# Editing a minibinder against a Gemmatimonas response regulator

The target was a response regulator from Gemmatimonas sp.

Target sequence: MSVLAAVRHVLVVDDHADAAESLALLLQREGHSVDVAFDGRDALAQYERAHHDAVIMDIGLPVLDGYECARAMRRVQGDRALLLIALTGWGHPEDRRRSEASGFDHHLVKPVRPSELNALLVAAQRTE

Starting binder sequence: MKLLKEYTVRLKLKNGKEYDVYVQIFDDNGEIAMDMTVTNVKTGEVLDQEEEPIKIPYEDIKENPEGLKPSAALVAYYFNYYFGHRVKKQ

Modelled complex:
Amino acid sequence: MSVLAAVRHVLVVDDHADAAESLALLLQREGHSVDVAFDGRDALAQYERAHHDAVIMDIGLPVLDGYECARAMRRVQGDRALLLIALTGWGHPEDRRRSEASGFDHHLVKPVRPSELNALLVAAQRTE
Amino acid sequence: MKLLKEYTVRLKLKNGKEYDVYVQIFDDNGEIAMDMTVTNVKTGEVLDQEEEPIKIPYEDIKENPEGLKPSAALVAYYFNYYFGHRVKKQ
């Protein structure tokens, strides 16, 4: 019996480039491999190529919004595991319901504490 | 609150602008709180943090030889969240 490794291949999606890069750097320091995308179309293209283990996505993306992007990622995921985390500026109940309906596993209100985010990333799943 | 540490981090944004972030770290009833004052390196304009000092969990401040000191990366993370829109106006 084994426990999944704590290290993930993560895609950070945020149209604010400095915010995305600063979060990516913090997660890299935790040992994760981190890619960055600045809009939903690029995020989806990167996911299709690399099949990241986790995606942390700002909902308010340009071009392809975060909800549409999440649904698209779930459609192309296949049988791979994917942890999908939504980041939002507001915690409105309607946004939470829509986030769940779009396939997000978690939704967090910004600013998110890096340790809280890393705790979600390193949570292990037992393999059968 | 008791001042524990102060230092400056220089951050360079994607647009090439540079800012000096003067960081003050306080003990707030056994918790770590951070306050930032931002100076545009080229113009000298100063922006103070308008929000209350940021409560930082101990887990986010990795141990280092200089004591409880947020890393430059952690400072950049909070800088981008709290000052990002304001520094675009520079």

All structures and outcomes here were computed rather than measured, with the effect of each edit inferred from the predicted interface.

## Design 1: tyrosine in place of Glu59

The binder with tyrosine in place of Glu59 was predicted to underperform the starting design, which remained the template, the best design so far. The glutamate, in a loop, only grazed target Ser115, and the tyrosine found no steady partner. Neighboring binder Asp60 also lost contact with target Pro114, suggesting that the ring disturbed the loop.

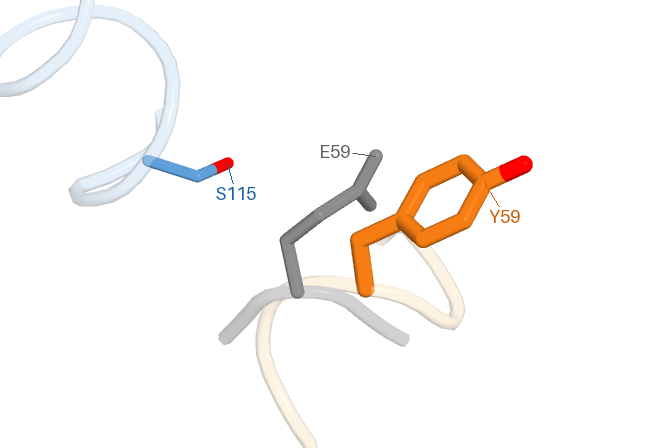
Tyrosine (orange) in place of binder Glu59 (gray), with target Ser115 (blue). Here and below, any dashes link polar atoms that lie close in one sampled model; only those that persist from model to model count as bonds in the text.

## Design 2: arginine in place of Lys14, aspartate in place of Glu63, valine in place of Ala73

Arginine in place of Lys14, aspartate in place of Glu63 and valine in place of Ala73 were evaluated together, and the result was a tighter predicted binder than the template. In its loop, Arg14 kept the lysine's backbone hydrogen bond to target Asp18 and salt bridge with Glu21, and also reached target Ala17 and Phe38. On the binder's helix, Val73 extended the alanine's contact with target Leu25 to Leu26 and Arg29. Loop position 63 had no steady contact either way, and binder Lys62 lost its salt bridge with target Glu30.

Broader packing by the larger side chains plausibly helped, though no edit was isolated. All three were carried forward.

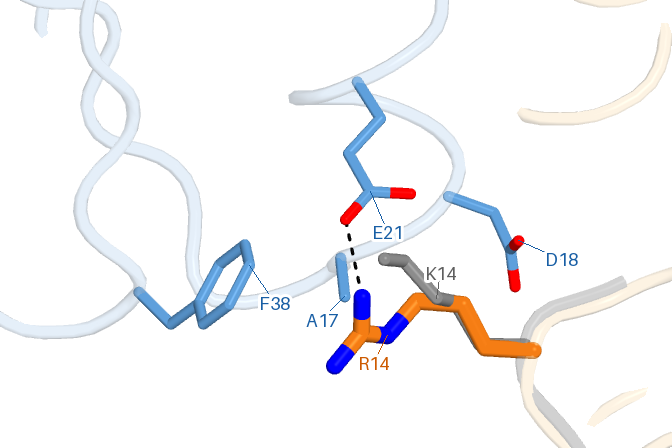
Arginine in place of binder Lys14, with target Ala17, Asp18, Glu21 and Phe38.

## Design 3: phenylalanine in place of Glu59

The predicted binding outcome for phenylalanine in place of Glu59, compared with the template, was a loss. Like the glutamate, the ring merely brushed target Ser115. Meanwhile, binder Arg14 lost contact with target Phe38, and binder Asn80 lost a hydrogen bond to target Ser22. Neither aromatic residue tried at 59 appeared to find a surface to bury itself against.

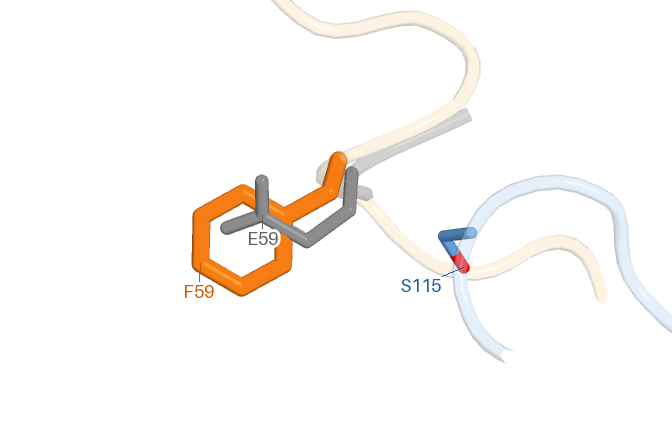
Phenylalanine in place of binder Glu59, with target Ser115.

## Design 4: isoleucine in place of Asp60, glutamine in place of Asn80

With isoleucine in place of Asp60 and glutamine in place of Asn80, predicted binding trailed far behind that of the template. The variant could not be placed reliably on the target. In the template, loop residue Asp60 hydrogen-bonded to the side chain and backbone of target Ser115, and helix residue Asn80 to target Ser22 and the backbone of Asp18. Isoleucine's side chain cannot form such bonds, and glutamine holds its amide farther out, so either edit could have been responsible.

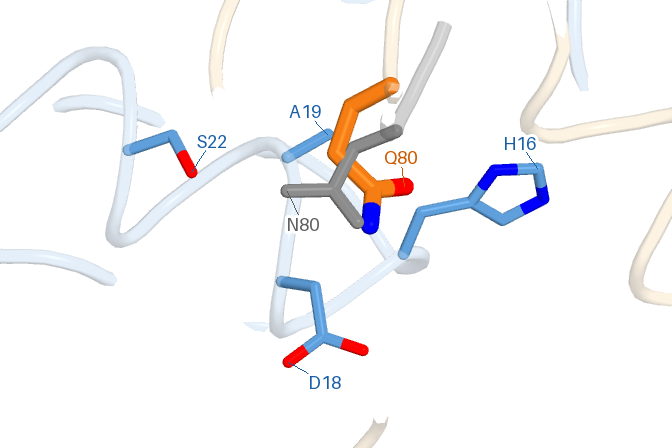
Glutamine in place of binder Asn80, with target His16, Asp18, Ala19 and Ser22.

## Design 5: tyrosine in place of Arg14 and Asp60, isoleucine in place of Tyr81

The binder with tyrosine in place of both Arg14 and Asp60 and isoleucine in place of Tyr81 was predicted to underperform the template severely. No dependable bound arrangement emerged. The edits removed the charge that paired with target Glu21, the carboxylate that held target Ser115, and the ring that lay against target Lys110 and Pro111. Their separate costs could not be distinguished.

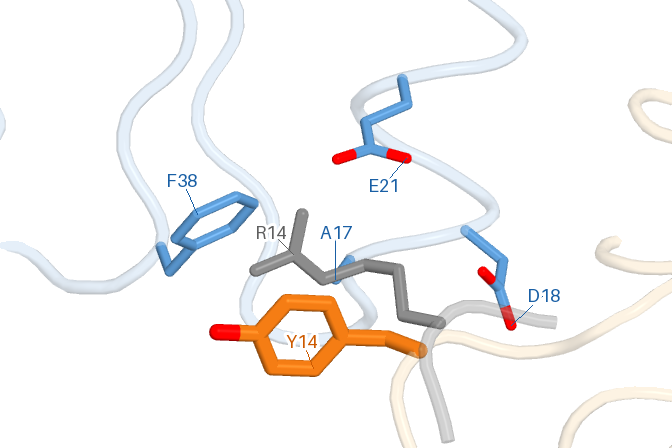
Tyrosine in place of binder Arg14, with target Ala17, Asp18, Glu21 and Phe38.

## Design 6: leucine in place of Gln49, alanine in place of Pro57

Leucine in place of Gln49 and alanine in place of Pro57 gave a tighter predicted binder than the template. Both positions lay in loops. Residue 49 had no lasting target contact before or after, and Ala57 rested against target Arg113 as the proline had, so the contacts did not explain the gain. Both edits were carried forward.

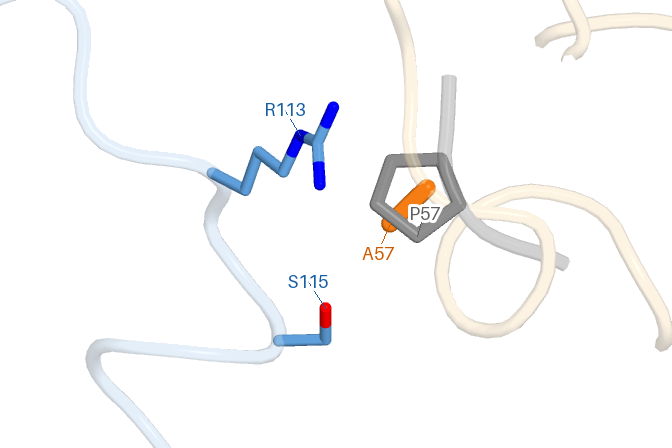
Alanine in place of binder Pro57, with target Arg113 and Ser115.

## Design 7: histidine in place of Tyr81

Against the template, the computed binding outcome for histidine in place of Tyr81 was a loss. From the binder's helix, the tyrosine had lain against target Lys110 and Pro111 and hydrogen-bonded to the Lys110 backbone. The histidine instead touched target Ala19 and bonded to its backbone, while binder Asn80 lost its bond to target Ser22. The shorter side chain apparently gave up the target's loop for a less useful partner.

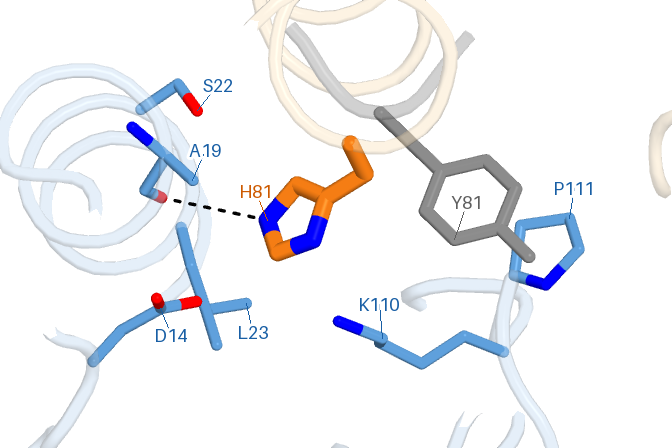
Histidine in place of binder Tyr81, with target residues including Ala19, Ser22, Lys110 and Pro111.

## Design 8: arginine in place of Tyr78

Modelled binding with arginine in place of Tyr78 fell far short of the template's. The tyrosine, on the helix, had leaned on target Pro111, whereas the variant's position on the target was uncertain. Aromatic rings pack well against proline, and a flexible, charged side chain may have spoiled that fit or the binder's own packing.

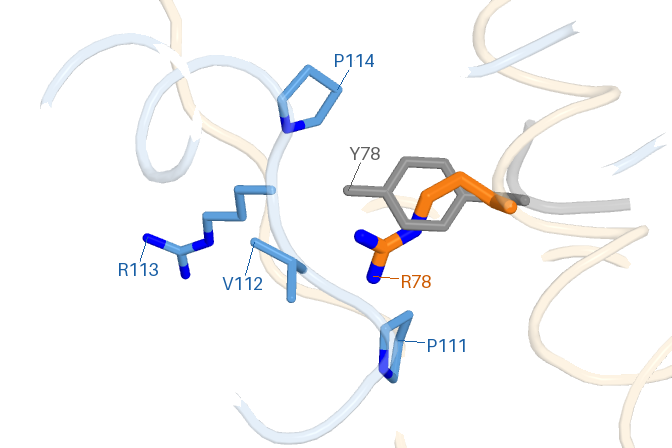
Arginine in place of binder Tyr78, with target Pro111, Val112, Arg113 and Pro114.

## Design 9: tyrosine in place of Ala76

The binder with tyrosine in place of Ala76 was predicted to outbind the template. The alanine, on the helix, had scarcely reached target Ser22. The tyrosine lay across target Asp18, Glu21 and Ser22 and hydrogen-bonded to Asp18. It probably filled unused space while offering a hydroxyl suited to this acidic patch. The edit joined the template.

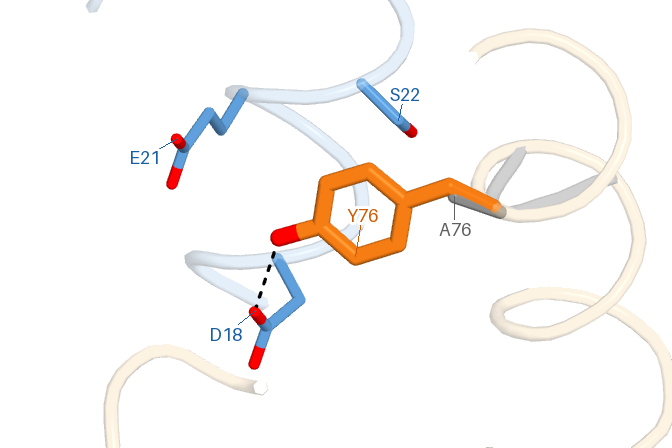
Tyrosine in place of binder Ala76, with target Asp18, Glu21 and Ser22.

## Design 10: histidine in place of Leu13, threonine in place of Asn80

Histidine in place of Leu13 and threonine in place of Asn80 produced a looser predicted binder than the template. Strand residue 13 traded packing against target Asp18 for a hydrogen bond to it. Thr80 still touched target Asp18 but lacked the asparagine's hydrogen bonds and its contacts with target His16 and Ala19. Binder Arg14 also lost its backbone bond to target Asp18 and its packing against Glu21. The new bond apparently did not repay these losses.

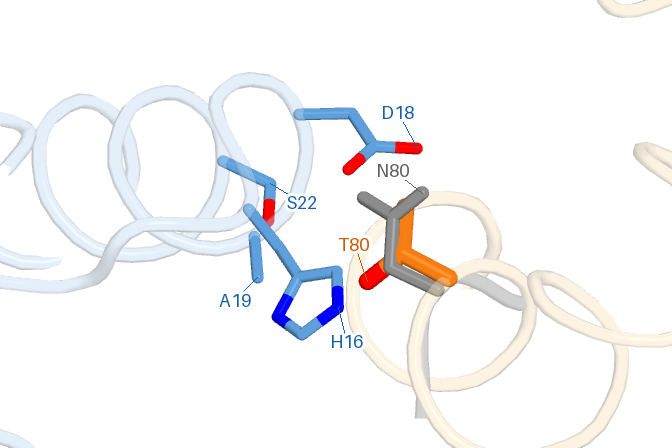
Threonine in place of binder Asn80, with target His16, Asp18, Ala19 and Ser22.

## Design 11: histidine in place of Tyr81, alongside Tyr76

The predicted outcome for histidine in place of Tyr81, now on the template carrying Tyr76, was a large loss. This time no trustworthy complex was obtained. Both histidine designs suggested that the tyrosine's reach to target Lys110 and Pro111 mattered, although the contacts did not explain the greater cost here.

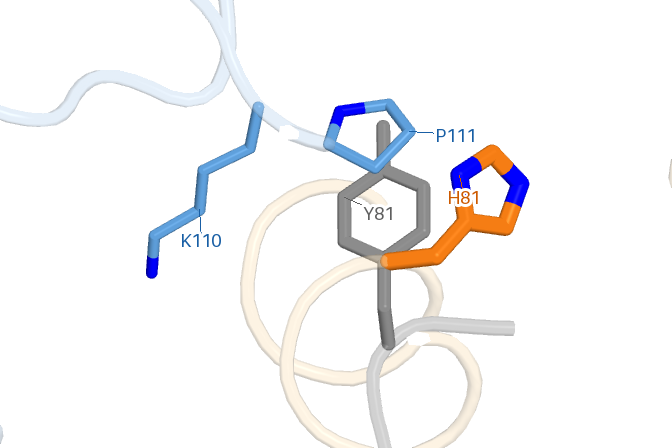
Histidine in place of binder Tyr81, with target Lys110 and Pro111.

## Design 12: valine in place of Leu74, glutamine in place of Tyr77

With valine in place of Leu74 and glutamine in place of Tyr77, computed binding lagged far behind the template's. The variant had no convincing placement. Both original helix residues had touched target Leu26 and Pro114, and Tyr77 also met target Ser22 and Leu23 and hydrogen-bonded to the Val112 backbone. A shorter side chain and a more polar one likely covered this largely hydrophobic surface poorly.

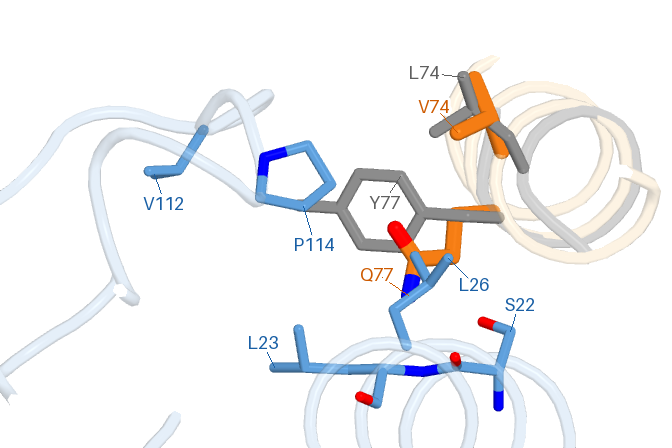
Glutamine in place of binder Tyr77 and valine in place of Leu74, laid onto the template's pose, with target Ser22, Leu23, Leu26, Val112 and Pro114.

## Design 13: serine in place of Leu74, phenylalanine in place of Tyr81, leucine in place of Lys88

The binder with serine in place of Leu74, phenylalanine in place of Tyr81 and leucine in place of Lys88 was predicted to underperform the template. Along the helix, Ser74 lost target Pro114 and only skimmed Leu26, while Phe81 stayed against target Lys110 and Pro111 without the hydrogen bond. Leu88 made fuller contact with target His16, but binder Ala57 lost target Arg113. Reduced hydrophobic packing and the missing hydroxyl were both plausible causes.

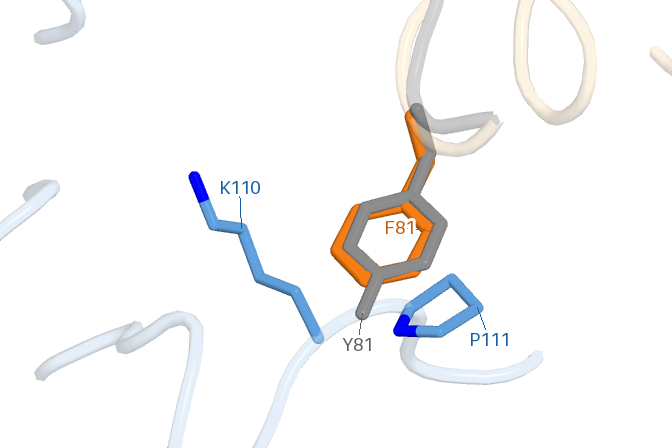
Phenylalanine in place of binder Tyr81, with target Lys110 and Pro111.

## Design 14: methionine in place of Tyr76

Methionine in place of Tyr76 yielded a binder modelled as looser than the template. It kept contact with target Ser22 but lost Asp18 and Glu21, hydrogen bond included. Binder Lys55 gained a backbone bond to target Arg113, and binder Val73 reached target Ser22, yet these seemingly could not replace the ring and its hydroxyl.

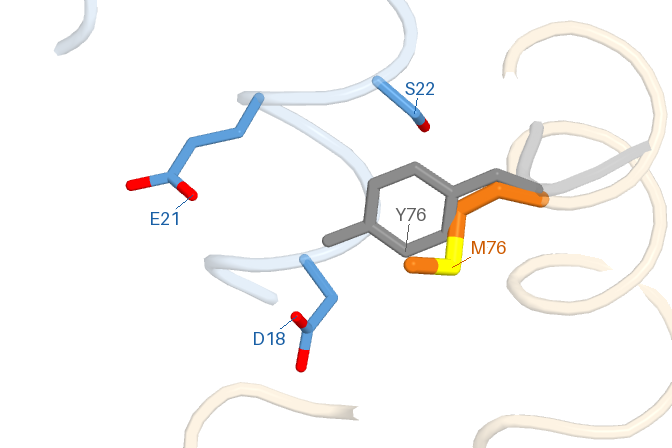
Methionine in place of binder Tyr76, with target Asp18, Glu21 and Ser22.

## Design 15: arginine in place of Leu13, tyrosine in place of Asp60, glycine in place of Tyr77

For arginine in place of Leu13, tyrosine in place of Asp60 and glycine in place of Tyr77, the predicted outcome against the template was a heavy loss. The complex was too uncertain to assign contacts. The edits replaced the side chains that had met target Asp18, Ser115 and the patch around Leu23 and Leu26, and glycine also tends to destabilize helices. Any of these changes could have contributed.

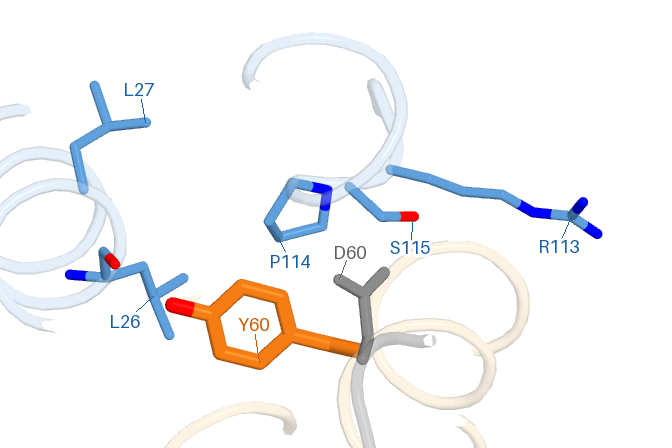
Tyrosine in place of binder Asp60, laid onto the template's pose, with target Leu26, Leu27, Arg113, Pro114 and Ser115.

## Design 16: asparagine in place of Asp60, phenylalanine in place of Tyr76, leucine in place of Tyr77

With asparagine in place of Asp60, phenylalanine in place of Tyr76 and leucine in place of Tyr77, expected binding trailed the template's by a wide margin. No reliable binding mode was found. Together the edits removed the charge beside target Ser115 and the hydroxyls available to target Asp18 and Val112, which suggested that broadly similar side chains were not enough.

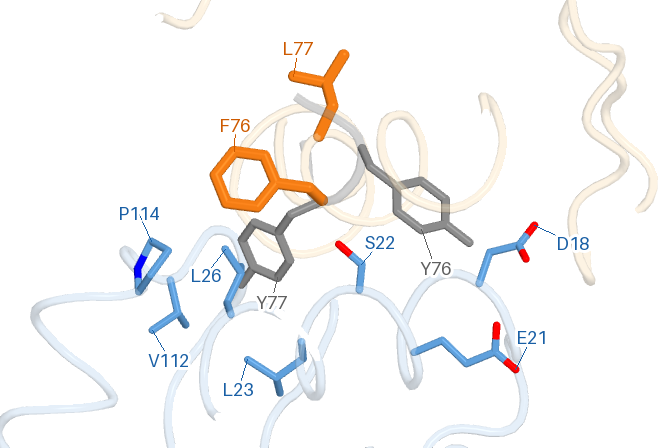
Leucine in place of binder Tyr77 and phenylalanine in place of Tyr76, with target residues including Asp18, Ser22, Leu26, Val112 and Pro114.

## Design 17: phenylalanine in place of Leu13

The binder with phenylalanine in place of Leu13 was predicted to underperform the template greatly. The ring still touched target Asp18, but neighboring binder Arg14 lost its backbone bond to that residue and its packing against target Asp18 and Glu21, gaining only a salt bridge with Asp18. The bulkier strand residue may have displaced the adjoining loop.

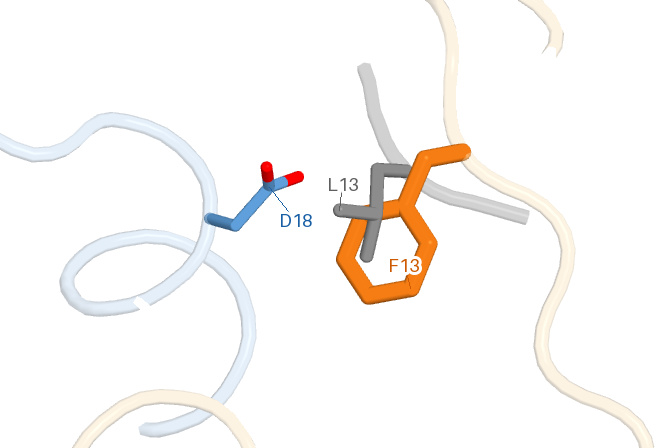
Phenylalanine in place of binder Leu13, with target Asp18.

## Design 18: leucine in place of Asn80

Leucine in place of Asn80 resulted in a looser predicted binder than the template. Though similar in size, leucine kept only the packing against target Asp18, losing His16, Ala19 and the hydrogen bonds. Binder Arg14 no longer lay against target Glu21, while binder Lys55 gained a backbone bond to target Arg113. The short, polar amide appeared to matter here.

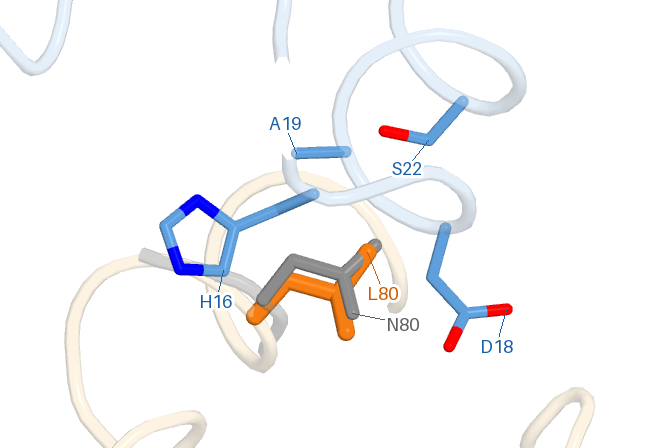
Leucine in place of binder Asn80, with target His16, Asp18, Ala19 and Ser22.

## Design 19: leucine in place of Tyr76, glutamine in place of Lys88

Relative to the template, the computed outcome for leucine in place of Tyr76 and glutamine in place of Lys88 was a loss. Leu76, like methionine earlier, touched only target Ser22, and binder Lys55 again gained a backbone bond to target Arg113. Residue 88 only grazed target His16 in either form, making removal of the tyrosine the likelier cause.

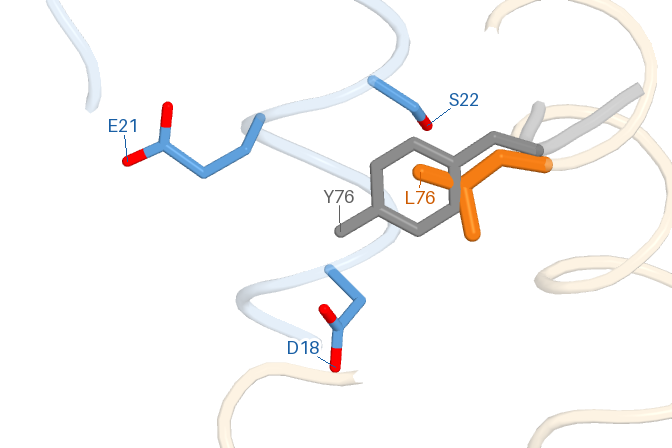
Leucine in place of binder Tyr76, with target Asp18, Glu21 and Ser22.

## The best design overall

Design 9 was the best, with a confidently modelled interface and far better predicted binding than the start. It carried Arg14, Leu49, Ala57, Asp63, Val73 and Tyr76.

Final binder sequence: MKLLKEYTVRLKLRNGKEYDVYVQIFDDNGEIAMDMTVTNVKTGEVLDLEEEPIKIAYEDIKDNPEGLKPSAVLVYYYFNYYFGHRVKKQ

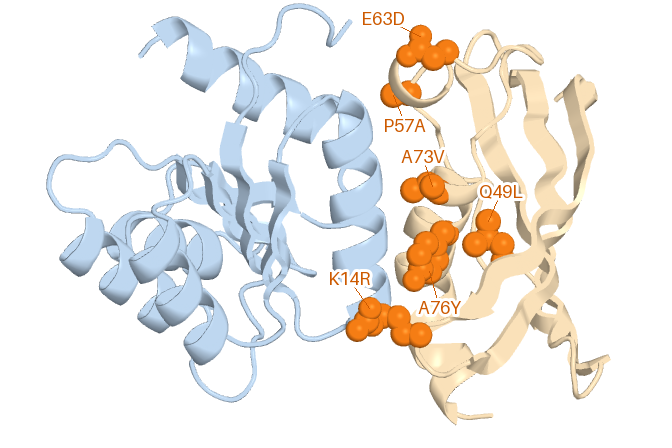
The final complex, with the target pale blue, the binder pale orange and the side chains that differ from the start as orange spheres.

## What this target wants from a binder

The predictions favored a binder helix that combined hydrophobic packing with well-placed hydrogen bonds. Binder Val73, Leu74 and Tyr77 covered the target's Leu23, Leu25, Leu26 and Pro114. Tyrosines at 77, 78 and 81 lined the target stretch from Lys110 to Pro114, with 77 and 81 bonding to its backbone.

Around the target's polar Asp18, Glu21 and Ser22, the predictions favored tyrosine at binder position 76, asparagine at 80 and leucine at 13, each supported by a single-edit comparison. They also favored designs with arginine at 14, paired with target Glu21, and aspartate at 60, bonded to target Ser115. Those positions, like 73, 74 and 77, were only changed in combination, so their individual importance was less certain.

The changes to avoid, by these predictions, were aromatic rings at binder positions 13 and 59, arginine at 78, histidine at 81, and nonpolar replacements that stripped the hydrogen bonds from 76 or 80.